Engineer: The target is the EIIA component of the ascorbate-specific PTS system, from Bacillota, and the binder is a 94-residue minibinder. What does the site look like?
Target: MISDILKKENVQILDGVSSWQEAIYVSTKNLVEKGYVTKNYPKKIIELTQKYGAYYVLGPDVALVHARPEDGVIHKQLAITLLRKPVKFEGKEDTVRLIIALAAEDSQSHLKVLKQIAEILSDSRKLQSIIKADDADNLYEKFVNAS
Starting binder: MDLEEEMLEMYDKAEELLEEGDNEKAFRLLKKMAEKLEKEIKKSGNPRAEDIFDDMKDFKLSDVEDSLDQDQFRDNFINAFDFFYLIYVFYLKQ

In silico complex, binder last:
Amino acid sequence: MISDILKKENVQILDGVSSWQEAIYVSTKNLVEKGYVTKNYPKKIIELTQKYGAYYVLGPDVALVHARPEDGVIHKQLAITLLRKPVKFEGKEDTVRLIIALAAEDSQSHLKVLKQIAEILSDSRKLQSIIKADDADNLYEKFVNAS
Amino acid sequence: MDLEEEMLEMYDKAEELLEEGDNEKAFRLLKKMAEKLEKEIKKSGNPRAEDIFDDMKDFKLSDVEDSLDQDQFRDNFINAFDFFYLIYVFYLKQ
């Protein structure tokens, strides 16, 4: 279940960010502060983006930012950041409003959750409903109940 | 059998192999999965799926192959599988 790896406190809505680098830092901030990942984790995501491009920008409006478990994952968790003003990642035509930060450490419950996230993100009607969330509580409920 | 079922069956078998410590056989299944997914991406003609997969396939596989211990191998295996599965669901299943 998505609710097993997503806490309400890790869901936020922001007006916008000044760069894709800031997008990575703000979207992973709670994961770092709450001890799900080390401070190195967002730095590694930025390094991978610079080396390989924004491979986690999967289509219009959505990015699933992540790095490898050995890059600083301590405990599995998701964090969701909705930007009112979209951000553009270098080398990508799509702009992003919904950022899902993923910390992955183990396989069994993770696969069920990953399938649910992917099915939500690939459904344009569900994605647009999520993007129109009124506040962080509404965003959380839309995301958890979209499965 | 459709590709999703094949991917999930290969994942289940690979998990058994990882529990048995047979990293080499588990890695061969992951490579086979990547090859099957690559074929379907090319058949789809979806240039975004092709670009993302081509950019990251070798990186993800190298992470698994170059892992230093069993825990890292398993974690990197999961990370690689998750990436391949997301590509399938996001670009091919629809």

Analyst: It is a greasy groove with a charged rim. The target's L48, Y52, L58, L64, L111, L114, A118 and L121 supply nonpolar surface, while K92, D94, R68, E70, D106 and K115 supply charge. The binder covers it mostly with helices 3 and 4. Structures and rankings here all come from a prediction model; no assay has measured any binding.

Engineer: The starting design is the current lead. What does R48H do on helix 3?

Analyst: The modelled interaction gets much stronger, and this mutant becomes the current lead. R48 forms a salt bridge with target D94; H48 keeps a hydrogen bond to it. Nearby, binder D51 now pairs with target K92, and binder I52 and D55 reach target V57 and Y55. Perhaps the smaller side chain lets helix 3 settle closer.

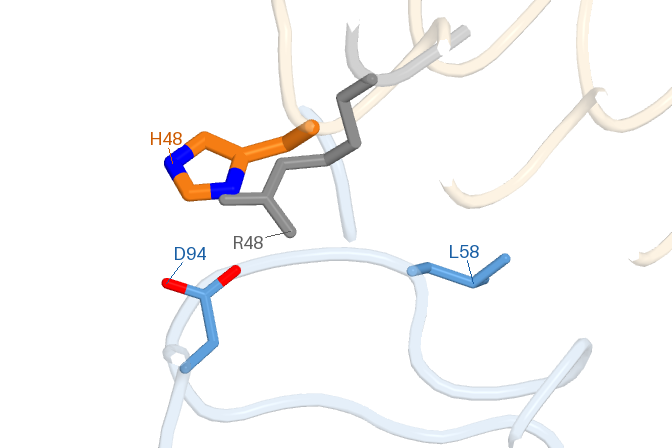
Close-up of R48H, with the old side chain gray, the new one orange, and target residues L58 and D94 blue. Here and below, any dashes link polar atoms that lie close in one sampled model; the text goes by what most predictions agree on, which may be fewer bonds.

Engineer: Next is E4L + R74E + F83W + I87L, one mutation on helix 1 and three on helix 4.

Analyst: It ranks far lower, so the lead stays. The model no longer places this binder confidently, which leaves no new contacts to read. In the lead, F83 sits against target H66, L102 and L114, while E4, R74 and I87 make only marginal contacts. The bulkier W83 may not fit, but the four mutations can't be separated.

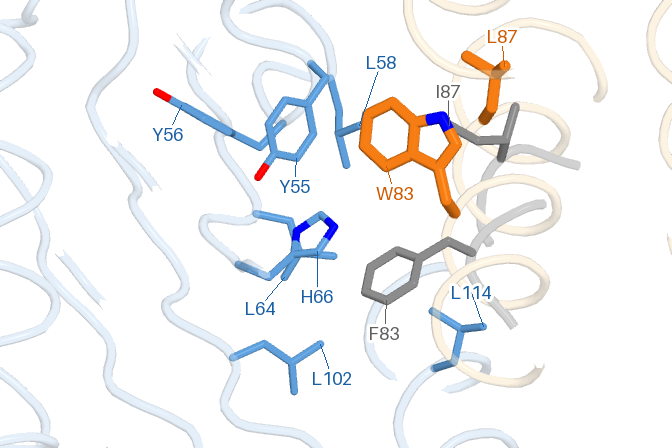
Close-up of F83W and I87L, with target residues Y55, Y56, L58, L64, H66, L102 and L114.

Engineer: And F59I + S62P on helix 3 with F81N + F90M on helix 4?

Analyst: A large predicted loss; the lead is unchanged. I59 keeps target Y52 and Y55 but loses L48 and R68. P62 gives up a hydrogen bond to Y52, and N81 loses L111. M90 holds L58 and A118 but not V62, L121 or S122. The likely common thread is lost aromatic and nonpolar cover, though no single mutation can be blamed.

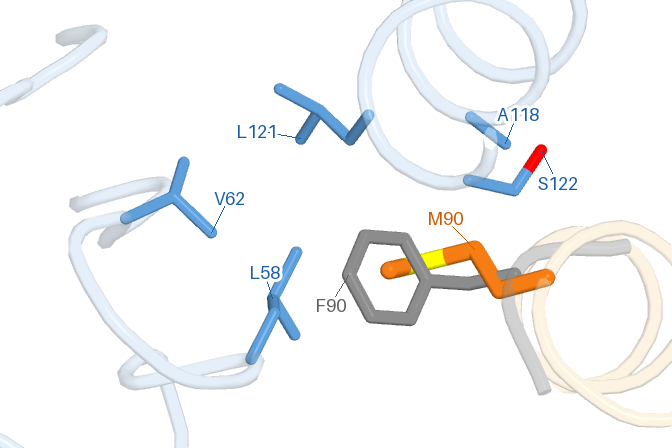
Close-up of F90M, with target residues L58, V62, A118, L121 and S122.

Engineer: What about F83S + Y85W + I87V + V89Y, all on helix 4?

Analyst: This combination is predicted to be highly damaging, and the lead holds. S83 only grazes target H66, losing L102 and L114. W85 has a weaker hold on L111 and K115 than Y85, and V87 loses a faint contact with L58. Y89 still meets K115, A118 and E119. A small, polar serine probably can't fill the nonpolar spot F83 occupies, but the others may contribute.

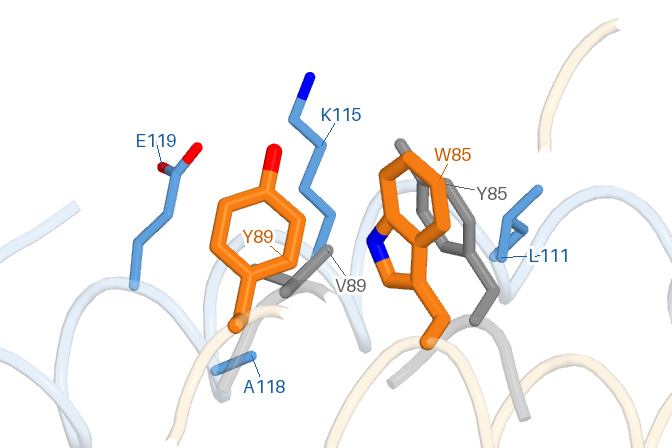
Close-up of Y85W and V89Y, with target residues L111, K115, A118 and E119.

Engineer: Now I52S + D55N + F59S on helix 3, plus D75N on helix 4.

Analyst: The mutant ranks far lower and is not carried forward. S52 has only slight contact with target V57 and K92. N55 loses both its salt bridge with K92 and its contact with Y55. S59 keeps Y52 but drops L48, Y55 and R68, while N75 no longer touches D106. Lost charge pairing and lost aromatic surface are both plausible causes.

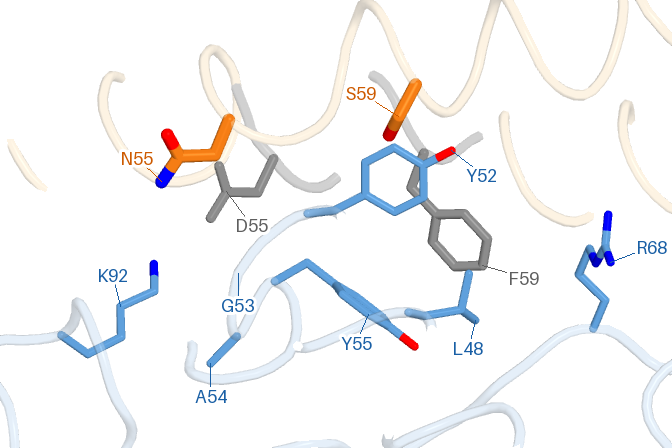
Close-up of D55N and F59S, with target residues L48, Y52, G53, A54, Y55, R68 and K92.

Engineer: How does L86F on helix 4 fare with Q94K in the C-terminal loop?

Analyst: There is a predicted gain, and this mutant is the new lead. L86 touches target L58 and L114; F86 keeps both and adds L64, I117 and A118. K94 loses the faint contacts Q94 had with E119 and S122. The larger ring probably fills the groove better, although the pair was not tested apart.

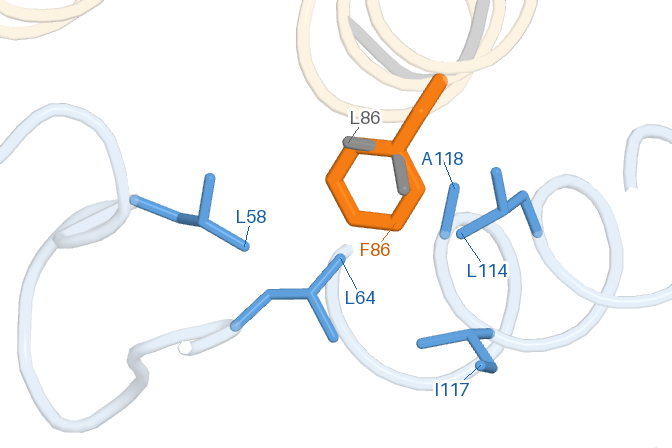
Close-up of L86F, with target residues L58, L64, L114, I117 and A118.

Engineer: D75 on helix 4 lies near target D106, acid against acid. Does D75K help?

Analyst: It makes almost no difference: the mutation is predicted to be tolerated, and the lead stays. K75 does form a salt bridge with D106. However, binder I52 loses target L58 and binder K60 loses its hydrogen bond to H66, which may offset the better charge match.

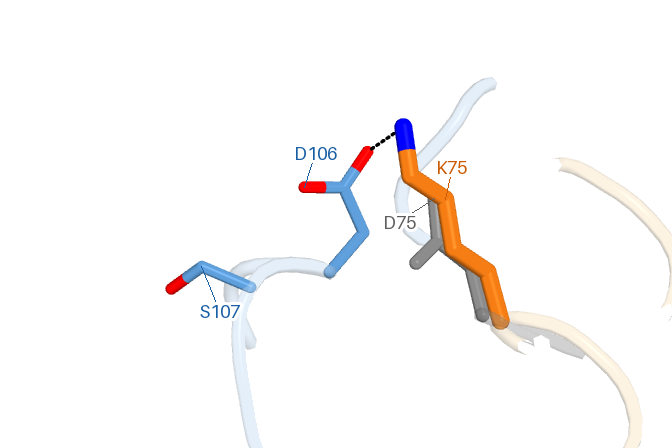
Close-up of D75K, with target residues D106 and S107.

Engineer: Then F90V alone, near the end of helix 4.

Analyst: The modelled interaction gets weaker, so the lead remains. F90 touches target L58, A118, L121 and S122; V90 keeps only A118. Valine is probably too small to span this patch.

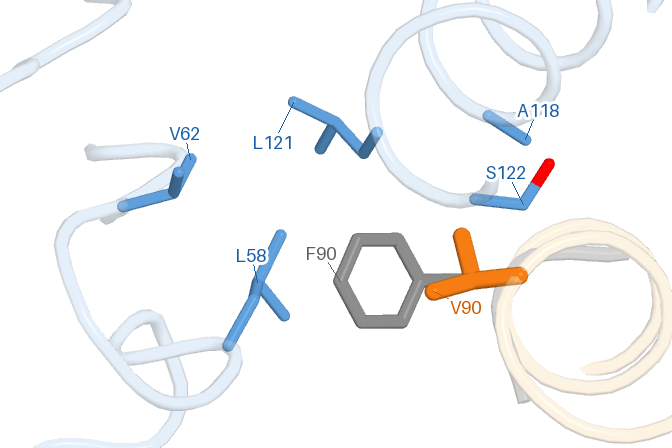
Close-up of F90V, with target residues L58, V62, A118, L121 and S122.

Engineer: D82R + F86L, both on helix 4?

Analyst: Far lower in the ranking, with no change of lead. D82 hydrogen-bonds to target S109 and to the backbone of H110. R82 instead forms a salt bridge with D106 and a hydrogen bond to the backbone of E105. L86 gives up L64, I117 and A118. The new charge pair apparently doesn't repay what is lost, but the two effects are mixed.

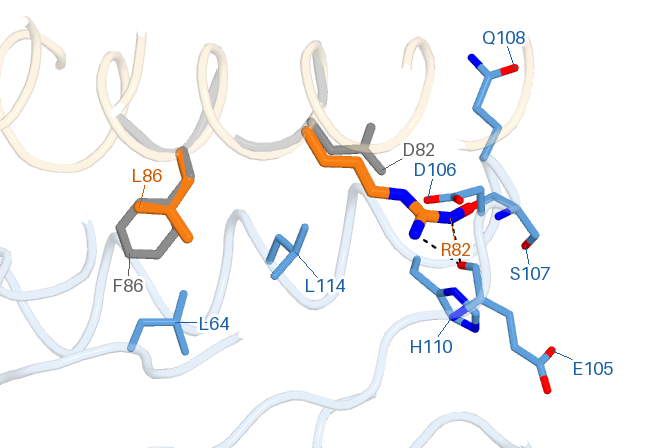
Close-up of D82R and F86L, with target residues L64, E105, D106, S107, Q108, H110 and L114.

Engineer: M56K puts a charge on helix 3.

Analyst: That is predicted to be severely damaging; the lead is kept. M56 rests on target Y55, whereas K56 ends up beside K92, positive against positive. The whole pose shifts, and binder D51 loses its salt bridge with K92. Charge repulsion is a reasonable explanation.

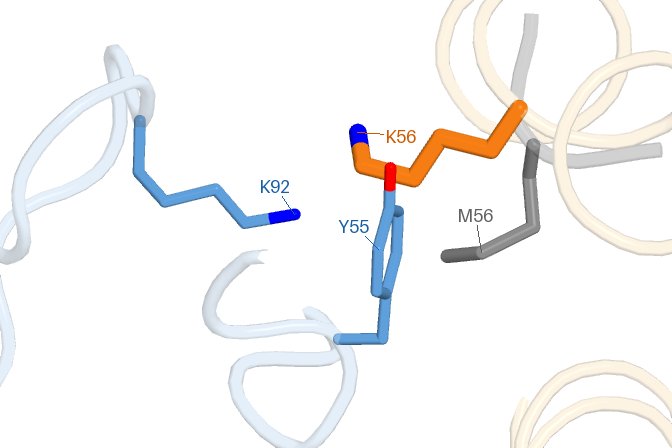
Close-up of M56K, with the old binder laid onto the new pose and target residues Y55 and K92.

Engineer: Next, I52S + F59Y on helix 3 and Q72L + N79M on helix 4.

Analyst: This one ranks higher and becomes the current lead. S52 trades I52's contacts with target V57 and L58 for a hydrogen bond to the backbone of V57. Y59 keeps L48, Y52, Y55 and R68. L72 and M79 turn faint touches into firmer contact, L72 with E70 and M79 with P69 and A104. Added nonpolar surface on helix 4 may help, but the gain belongs to the group.

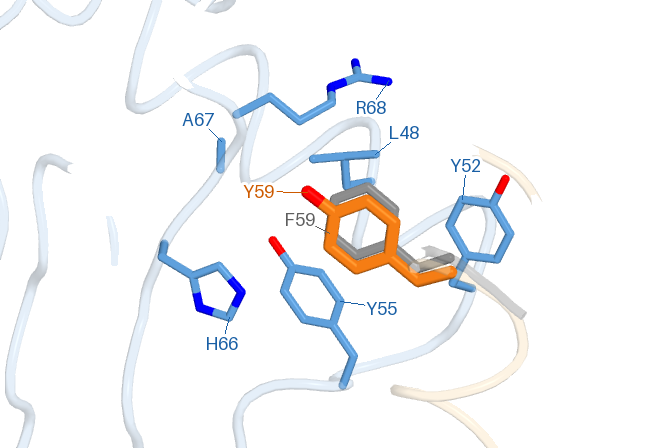
Close-up of F59Y, with target residues L48, Y52, Y55, H66, A67 and R68.

Engineer: D55N + F90V on that lead?

Analyst: A predicted loss, so the lead stands. N55 keeps target Y55, replaces the salt bridge to K92 with a hydrogen bond, and adds one to the backbone of Y52. V90 holds A118 and L121 but loses L58 and S122. F90V alone also weakened the earlier lead, so the smaller side chain is a likely contributor.

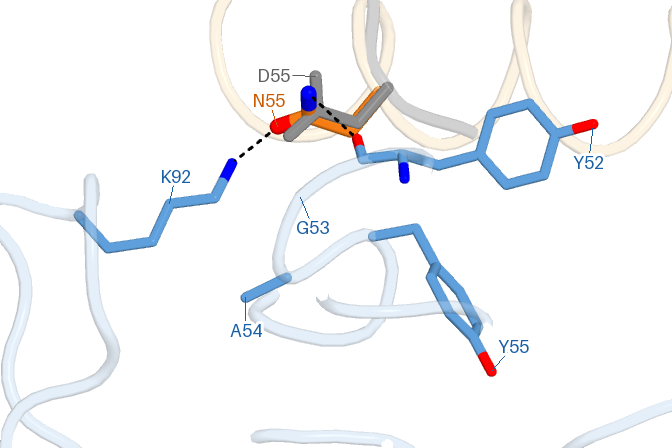
Close-up of D55N, with target residues Y52, G53, A54, Y55 and K92.

Engineer: And H48Q + S52M + Y59I on helix 3 with F90Q on helix 4?

Analyst: The modelled interaction gets far weaker, and the lead is retained. The binder has no reliable placement, so only the old contacts can be described: H48 with target D94, S52 with the V57 backbone, Y59 with L48, Y52, Y55 and R68, and F90 with L58, A118, L121 and S122. Losing two aromatic rings from the groove could explain much of it, but nothing isolates them.

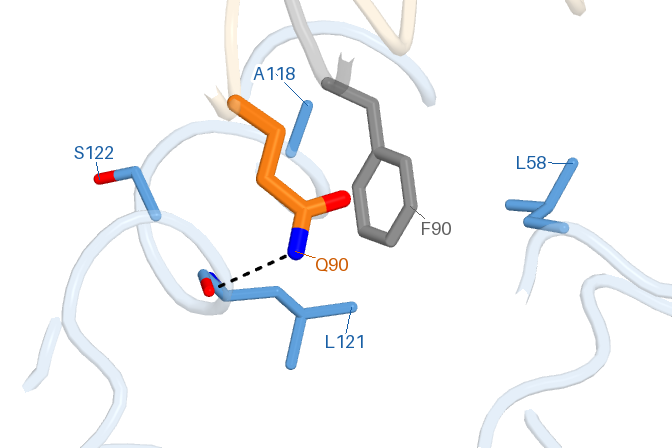
Close-up of F90Q, with target residues L58, A118, L121 and S122.

Engineer: What does F90V do by itself on this lead?

Analyst: It causes a large predicted loss, leaving the lead in place. V90 again keeps only target A118, consistent with a side chain too small for the patch. Binder L72 also loses E70. The contacts don't explain why the drop is larger here than when D55N comes with it.

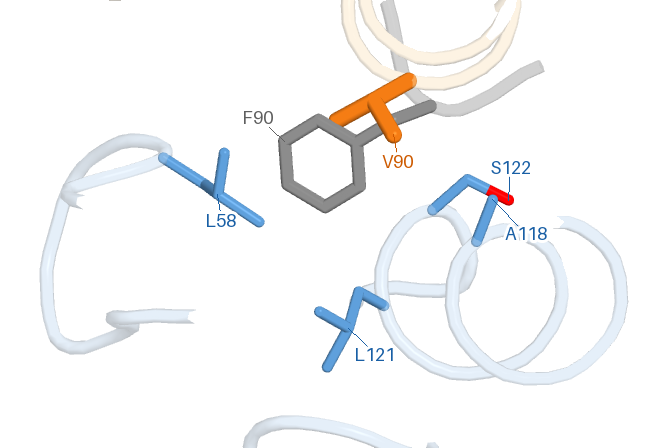
Close-up of F90V on the later lead, with target residues L58, A118, L121 and S122.

Engineer: Last, Y11R on helix 1.

Analyst: The ranking is essentially level, and the lead is unchanged. Y11 has no lasting target contact, while R11 gains a hydrogen bond to S109 and touches L111. The contacts don't show why that brings no benefit.

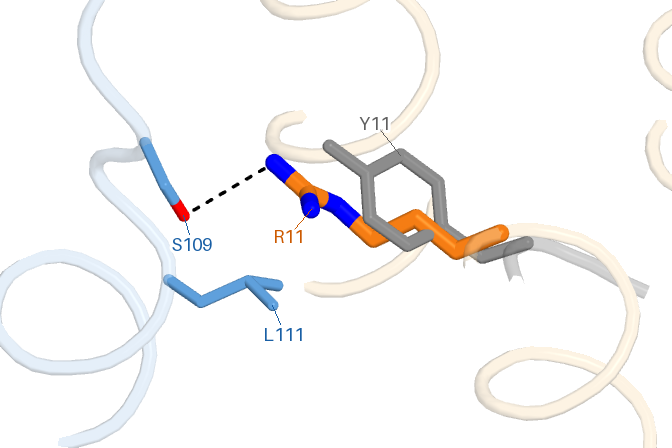
Close-up of Y11R, with target residues S109 and L111.

Engineer: So which design finishes on top?

Analyst: The I52S + F59Y + Q72L + N79M mutant, which also carries R48H, L86F and Q94K. It is predicted to rank far above the start.
Final binder: MDLEEEMLEMYDKAEELLEEGDNEKAFRLLKKMAEKLEKEIKKSGNPHAEDSFDDMKDYKLSDVEDSLDQDLFRDNFIMAFDFFYFIYVFYLKK

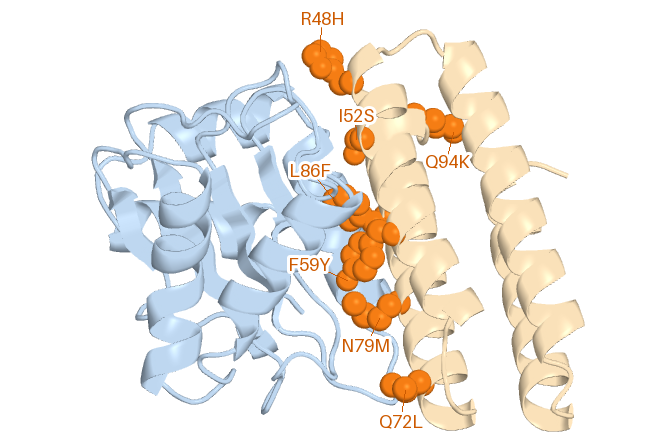
The whole final complex, with the target pale blue, the binder pale orange, and side chains that differ from the start shown as orange spheres.

Engineer: What does this target want from a binder?

Analyst: The predictions favor large nonpolar side chains from helix 4 in the groove. F90 has the clearest support: valine ranks lower each time it is tried, twice on its own. Phenylalanine also looks best at 86, and F83 seems worth keeping, since both W and S appear in failed groups. On helix 3, an aromatic at 59 is favored over I or S, again from grouped mutations.

Around the rim, the predictions favor histidine over arginine at 48, facing target D94. Acids at 51 and 55 suit target K92, though the case for D55 over asparagine is unsettled. Position 56 should stay nonpolar, because lysine there meets K92. D82 looks valuable beside S109 and H110, with the caveat that D82R was tried only with F86L. Positions 11 and 75 tolerate the changes tried alone, so a new polar or charged contact there is no guarantee of a gain.